Interviewer: The target is a STAS domain-containing protein from Aeromicrobium, possibly just one domain of it: MQTDFQFSCDPPLAQVRIFGELDPSTTAHLADVLECLATRGCTRVEVDVEEVTYVDESNLRVLRDEQLRLRARGGDLEVVGDSDYHRVVARRAGCADLFPSSLAEDAEPWEGVGS

The starting binder is a 72-residue miniprotein: GKKTFTLEKTDEDGNVVTATAEFEKPDEGDEGYTYSETFTLSLPPGSNPSSLLARYIKEFQSSFDAIRAALQ

Predicted complex (target, then binder):
């Protein structure tokens, strides 16, 4: 399946929409897109995953790493358009807080307590 | 009016970067113009990672910067 990244830059804002599958072959490409946005001066990034039909842990970690980097500089990366599938994979990858709105609705905030 | 500029490049693995810059100045008013740039990166199934895609994106952004300077 082909993977597309559509993104726009209006510094400091950026919007990214991803279509298709995010697997290990796309990890470097996703990181490149995010780096280009940061170099362009975009510090607040919205990533829409509504059209993502498969996502692996490595791509979720790329998103989380960039979110942490932007937050350290006063910005943010927000993921929107997530489904139950995306949230399950994120929990297994240790990236559940990429989707805070789903945490507020579906999961107790203490999901990792006792482990 | 509206002016649109599109640039595209394909690497040797078939990955495509397409970029569009749009400039629009209202017919009336002294608001100035609006500007947007949009990119699409299309990856064939199983495409190899490539550092060239980031370079292409940056080259297109530099080209758009030059066009913006010439239009101002």

Where do they meet?

Designer: The binder's third strand pairs with a target strand through backbone hydrogen bonds to Thr3, Phe5, Phe7 and Cys9. Its helix and the preceding loop cover the target's helical stretch from Ala28 to Arg40. All structures here are models, and every binding outcome is a prediction drawn from them.

Interviewer: Taking the starting binder as the reference, what does leucine 41 to glutamate do?

Designer: Leu41 sits in the pairing strand, hydrogen-bonding to the target's Phe5 through its backbone and resting against that residue. The mutation is predicted to be severely damaging, and the mutant cannot be placed reliably on the target. Burying a charge among hydrophobic side chains is probably too costly.

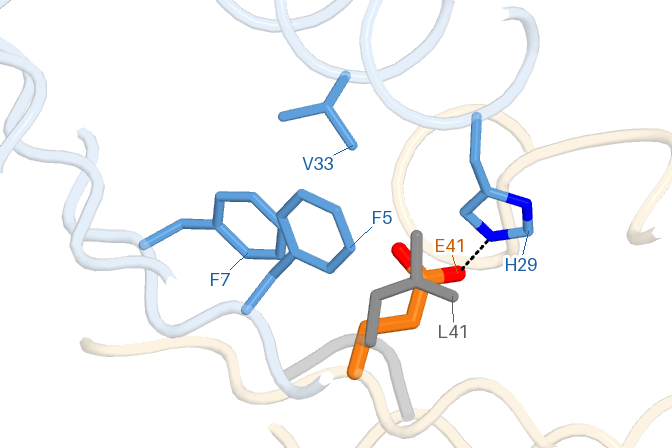
Leucine 41 to glutamate, with the old side chain gray, the new one orange, and the target's Phe5, Phe7, His29 and Val33 blue. In every panel, a dashed line is a polar contact in that particular model; the text goes by what most predictions agree on, which may be fewer bonds.

Interviewer: And asparagine 48 to proline with alanine 54 to lysine?

Designer: Asn48, in the loop, makes a backbone hydrogen bond to the target's His29, while Ala54, in the helix, touches the target's Asp32. The pair is predicted to be advantageous and becomes the reference. Pro48 keeps the hydrogen bond and may stiffen the loop. Lys54 lies along the target's Asp32, Glu35 and Cys36, forming salt bridges with both acids. This mutant alone cannot divide the credit.

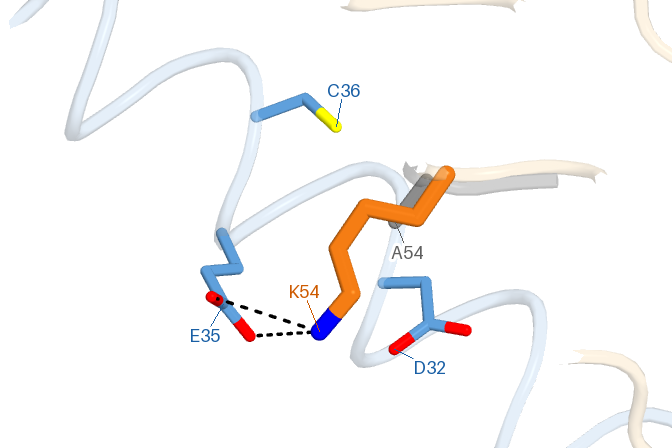
Alanine 54 to lysine beside the target's Asp32, Glu35 and Cys36.

Interviewer: What about glycine 32 to aspartate with lysine 54 to alanine?

Designer: The binder's Gly32 is a loop residue with no lasting target contact, and Lys54 holds those salt bridges. The result is a predicted loss. The new aspartate stays clear of the target, and Ala54 only grazes the target's Cys36. Losing the bridges is the likeliest cause, though the loop mutation may contribute.

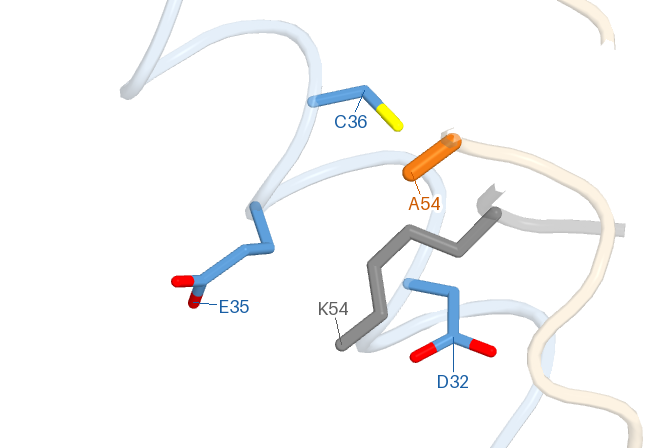
Lysine 54 to alanine beside the target's Asp32, Glu35 and Cys36.

Interviewer: How does leucine 41 to alanine fare with isoleucine 57 to methionine?

Designer: Leu41 contacts the target's Phe5, and Ile57 reaches from the helix to the target's Phe7 and Cys36. The calculation strongly disfavors the pair and finds no trustworthy arrangement of the complex. Alanine could leave a cavity, and flexible methionine could fit poorly, but their effects are inseparable here.

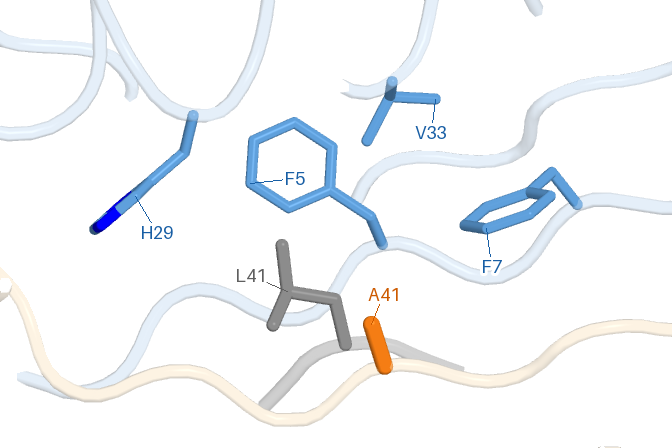
Leucine 41 to alanine near the target's Phe5, Phe7, His29 and Val33.

Interviewer: Suppose the only mutation is lysine 54 to leucine.

Designer: That replaces the side chain bridging to the target's Asp32 and Glu35, and it is predicted to weaken binding. Leucine still touches the target's Asp32 and Cys36, but misses Glu35 and cannot form salt bridges. This suggests that lysine's charge matters, beyond its bulk.

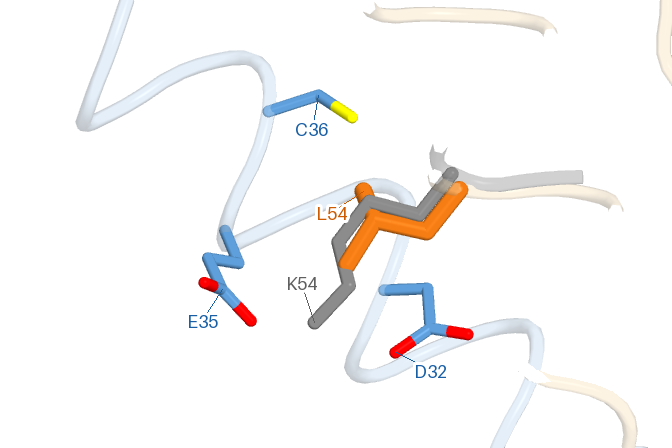
Lysine 54 to leucine beside the target's Asp32, Glu35 and Cys36.

Interviewer: What happens with isoleucine 57 to leucine?

Designer: Ile57 contacts both Phe7 and Cys36 of the target. The swap is disfavored by the calculation. Leucine retains only Cys36, and the binder's Lys54 loses its close fit against the target's Asp32 and Cys36, although the binder's Leu53 picks up the target's Phe7 and Val33. The two isomers branch at different carbons, so shape apparently matters here.

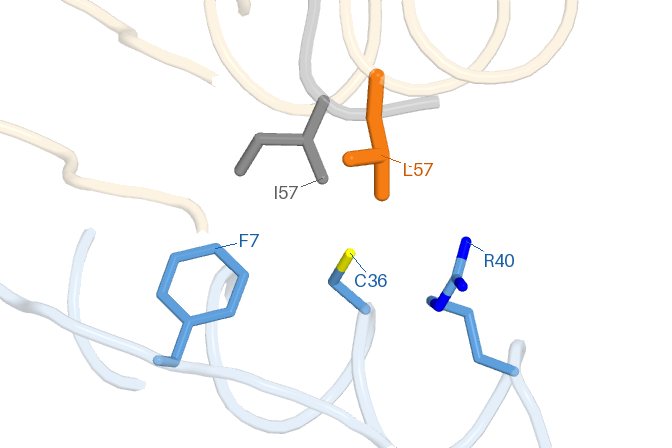
Isoleucine 57 to leucine near the target's Phe7, Cys36 and Arg40.

Interviewer: And leucine 41 to glutamate, now alongside Pro48 and Lys54?

Designer: Leu41 still pairs with and leans against the target's Phe5. The predicted loss is again large, with no dependable placement of the binder. The added salt bridges seem unable to offset a charge in this hydrophobic spot.

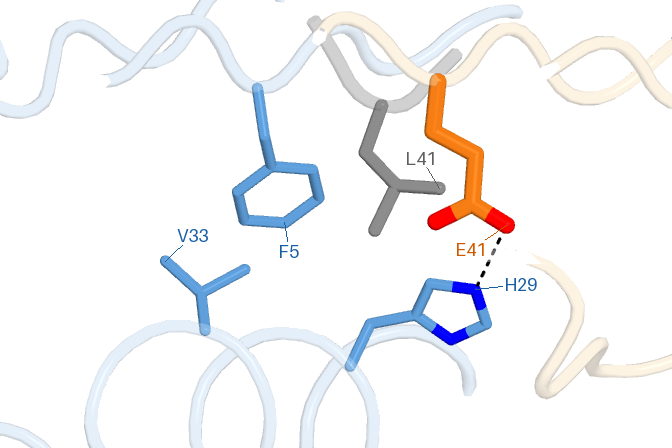
Leucine 41 to glutamate near the target's Phe5, His29 and Val33.

Interviewer: What does tyrosine 35 to glutamate do?

Designer: The binder's Tyr35, in the pairing strand, just brushes the target's Arg40. The mutation is predicted to be very damaging. The glutamate finds no stable partner on the target, and the binder's Ile57 loses contact with the target's Phe7. These changes hardly explain so large an effect; perhaps the tyrosine supports the binder's own fold.

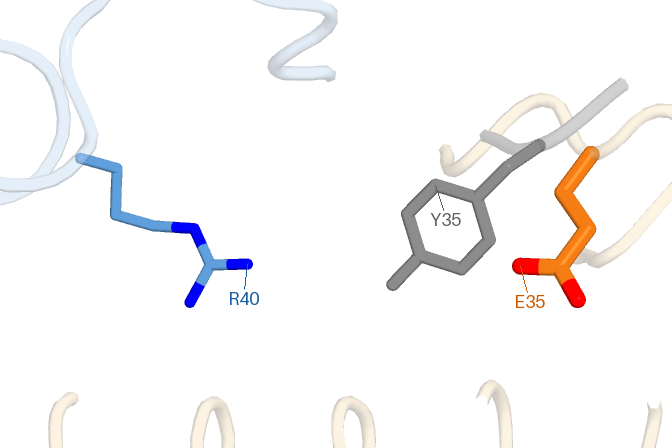
Tyrosine 35 to glutamate near the target's Arg40.

Interviewer: How about glutamine 61 to arginine?

Designer: Gln61, in the helix, lies against the target's Arg40. Arginine here is predicted to weaken binding. It touches the target's Cys36 and Arg40 and hydrogen-bonds to the Cys36 backbone, but it also brings two positive charges together. Repulsion plausibly outweighs the added contacts.

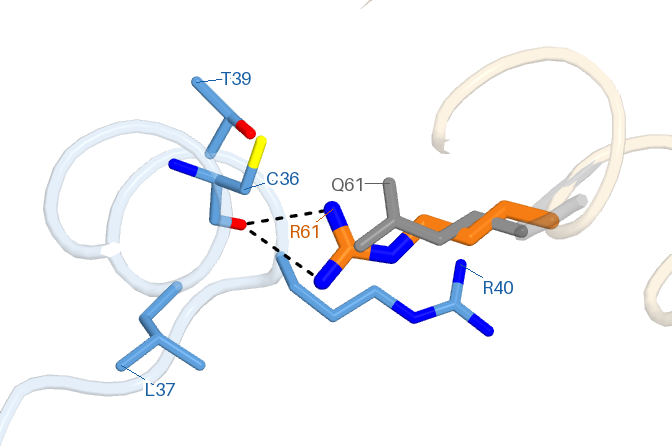
Glutamine 61 to arginine near the target's Cys36, Leu37, Thr39 and Arg40.

Interviewer: And glutamine 61 to lysine?

Designer: The same neutral neighbor of the target's Arg40 is replaced, and the outcome is another predicted loss. Lysine puts its charge near Arg40 without nestling against it, and the binder's Lys54 slips off the target's Cys36. Both basic substitutions point to repulsion.

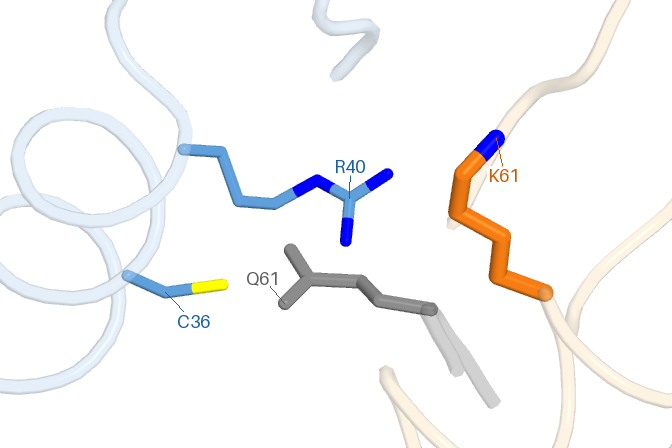
Glutamine 61 to lysine near the target's Cys36 and Arg40.

Interviewer: What comes of aspartate 65 to proline?

Designer: Asp65, further along the helix, forms a salt bridge with the target's Arg40. The calculation heavily disfavors this mutant. Proline makes no sustained target contact, and the interface shifts: the binder's Phe39 meets the target's Arg40, Leu53 meets the target's Phe7 and Asp32, and Lys54 leaves the target's Cys36. Proline lacks the backbone amide hydrogen a helix needs, so distortion is a likely cause.

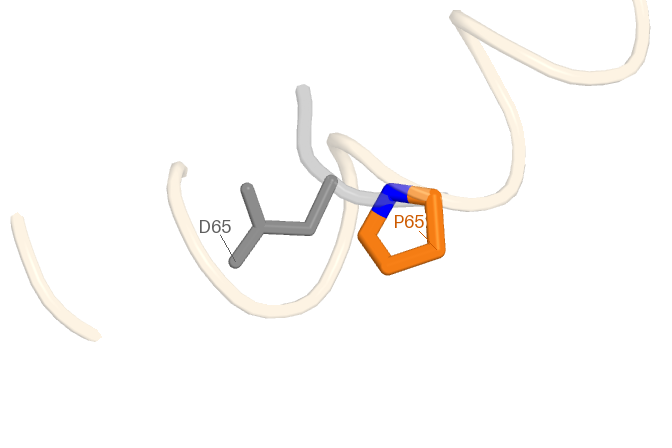
Aspartate 65 to proline, with the old binder laid onto the new pose and no target residue near enough to draw.

Interviewer: Take proline 45 to isoleucine with proline 49 to methionine.

Designer: These loop residues touch the target's Met1 and Ala28, respectively. Replacing both brings a large predicted loss and leaves the binder's position uncertain. The prolines may hold the turn between strand and helix in shape, though either mutation could be responsible.

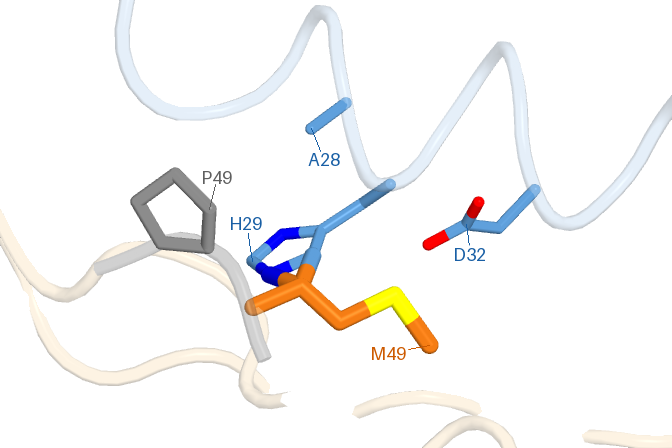
Proline 49 to methionine near the target's Ala28, His29 and Asp32.

Interviewer: What about glutamate 37 to tyrosine with isoleucine 57 to arginine?

Designer: In the reference, the strand's Glu37 forms a salt bridge with the target's Arg40, and Ile57 contacts the target's Phe7 and Cys36. Together the mutations are predicted to weaken binding sharply, and no convincing complex emerges. I suspect the arginine, a charge in a hydrophobic position, but cannot separate it from the tyrosine.

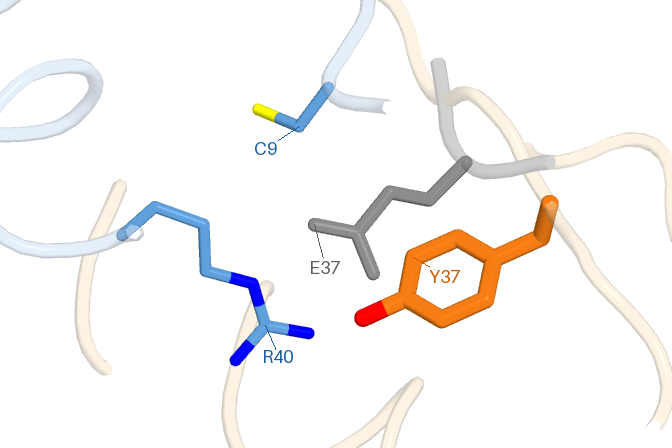
Glutamate 37 to tyrosine near the target's Cys9 and Arg40, with the mutant laid onto the reference's pose.

Interviewer: And aspartate 65 to glutamine?

Designer: This also removes Asp65's bridge to the target's Arg40. It is predicted to be tolerated, about level with the reference, which stays. Glutamine has no persistent target contact. The binder's Leu53 gains the target's Phe7, Asp32 and Val33, while Lys54 fits less closely and Arg68 no longer sits near the target's Arg40. The bridge thus looks dispensable, suggesting that proline's problem lies in the backbone.

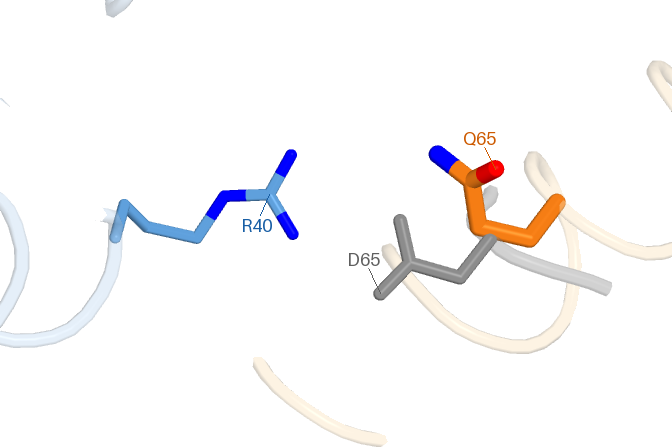
Aspartate 65 to glutamine near the target's Arg40.

Interviewer: How does leucine 41 to valine fare?

Designer: Leu41 has its backbone bond and side-chain contact with the target's Phe5. The mutation is predicted to strengthen binding, and this mutant becomes the reference. Valine keeps both interactions, so the contacts alone don't explain the gain. It is hydrophobic and branched at the beta carbon, which suits strands and may steady the pairing.

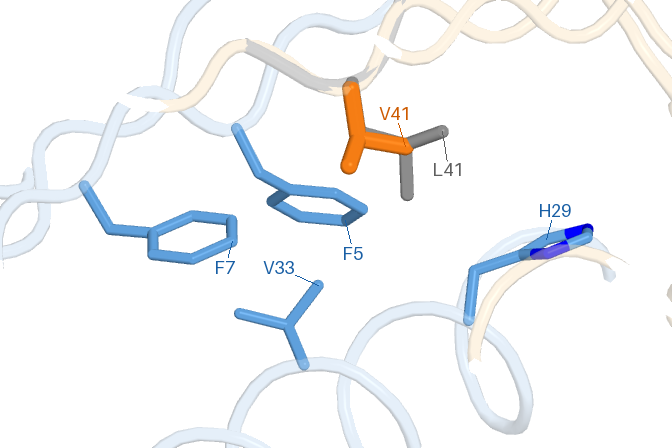
Leucine 41 to valine near the target's Phe5, Phe7, His29 and Val33.

Interviewer: And leucine 43 to valine?

Designer: Leu43, in the same strand, bonds to the backbone of the target's Thr3 and touches Thr3, Phe5 and His29. Here there is a predicted gain, carried into the reference. Valine keeps everything except the side-chain contact with Thr3. The binder's Val41 now reaches the target's Val33, Thr38 meets the target's Gln6, and Glu37 trades its salt bridge for a hydrogen bond to the target's Cys9 backbone. The smaller side chain may let the strands settle together better.

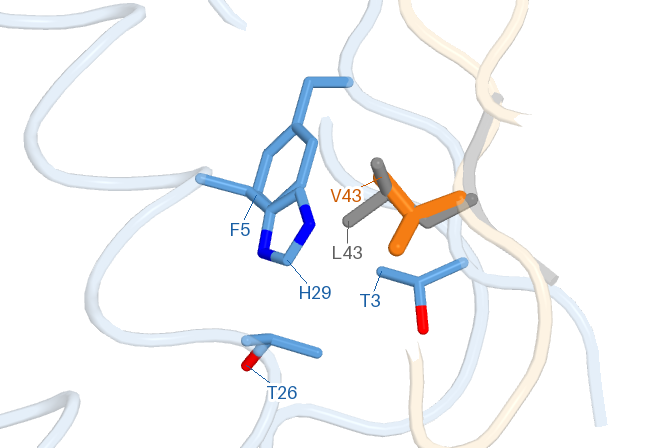
Leucine 43 to valine near the target's Thr3, Phe5, Thr26 and His29.

Interviewer: What does valine 41 to proline do?

Designer: Val41 now contacts the target's Phe5, Phe7 and Val33, besides bonding to the Phe5 backbone. Proline is predicted to be highly damaging, with no well-defined docking. It cannot donate a backbone hydrogen bond, so it probably interrupts the strand pairing.

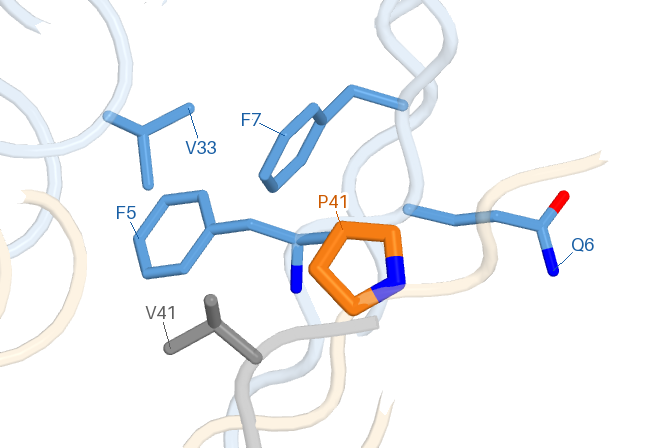
Valine 41 to proline near the target's Phe5, Gln6, Phe7 and Val33, with the mutant laid onto the reference's pose.

Interviewer: And valine 41 to serine with lysine 54 to phenylalanine?

Designer: Val41 fills that hydrophobic patch, and Lys54 bridges to the target's Asp32 and Glu35. The combination is strongly disfavored by the calculation, and its placement is unreliable. Serine is small and polar, and phenylalanine has no charge, so either or both could be at fault.

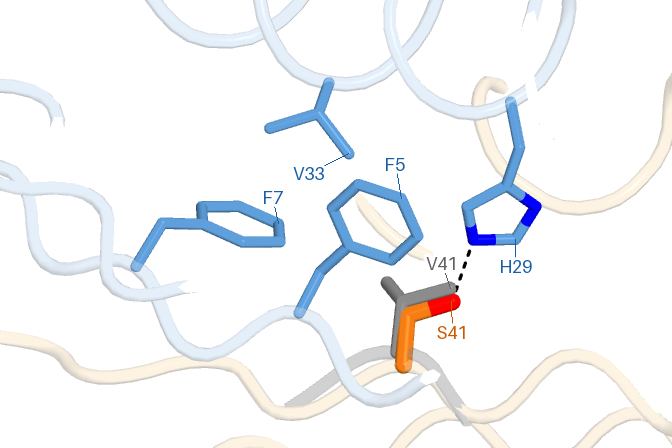
Valine 41 to serine near the target's Phe5, Phe7, His29 and Val33.

Interviewer: Which design comes out best overall?

Designer: The one carrying Val41, Val43, Pro48 and Lys54, a large predicted gain over the start with a confidently modeled interface: GKKTFTLEKTDEDGNVVTATAEFEKPDEGDEGYTYSETFTVSVPPGSPPSSLLKRYIKEFQSSFDAIRAALQ

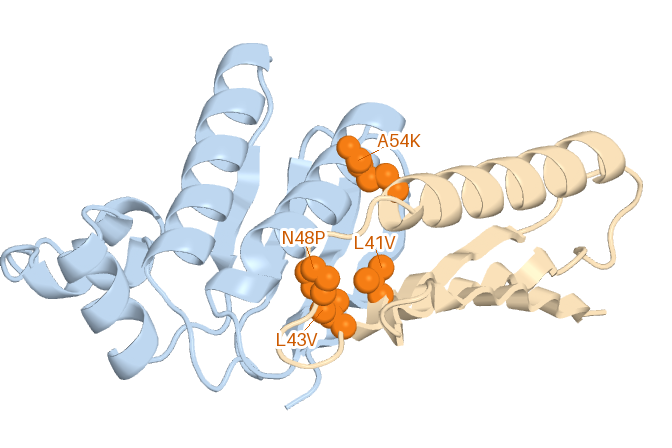
The whole final complex, with the target pale blue, the binder pale orange, and side chains that differ from the start as orange spheres.

Interviewer: What does this target want from a binder?

Designer: The predictions favor an unbroken strand in which binder positions 39, 41 and 43 pair with the target's Phe7, Phe5 and Thr3. The modeled interface has phenylalanine at 39 and prefers compact, hydrophobic valines at 41 and 43. In the helix, the predictions favor isoleucine at 57 against the target's Phe7 and Cys36, lysine at 54 for its Asp32 and Glu35, and neutral glutamine at 61 beside its Arg40. Position 65 accepts aspartate or glutamine. Tyr35 appears worth keeping, as do the loop prolines, though those are never varied singly.

The calculations argue against a buried charge at 41, a positive charge at 61, an uncharged residue at 54, and proline within the pairing strand or the helix.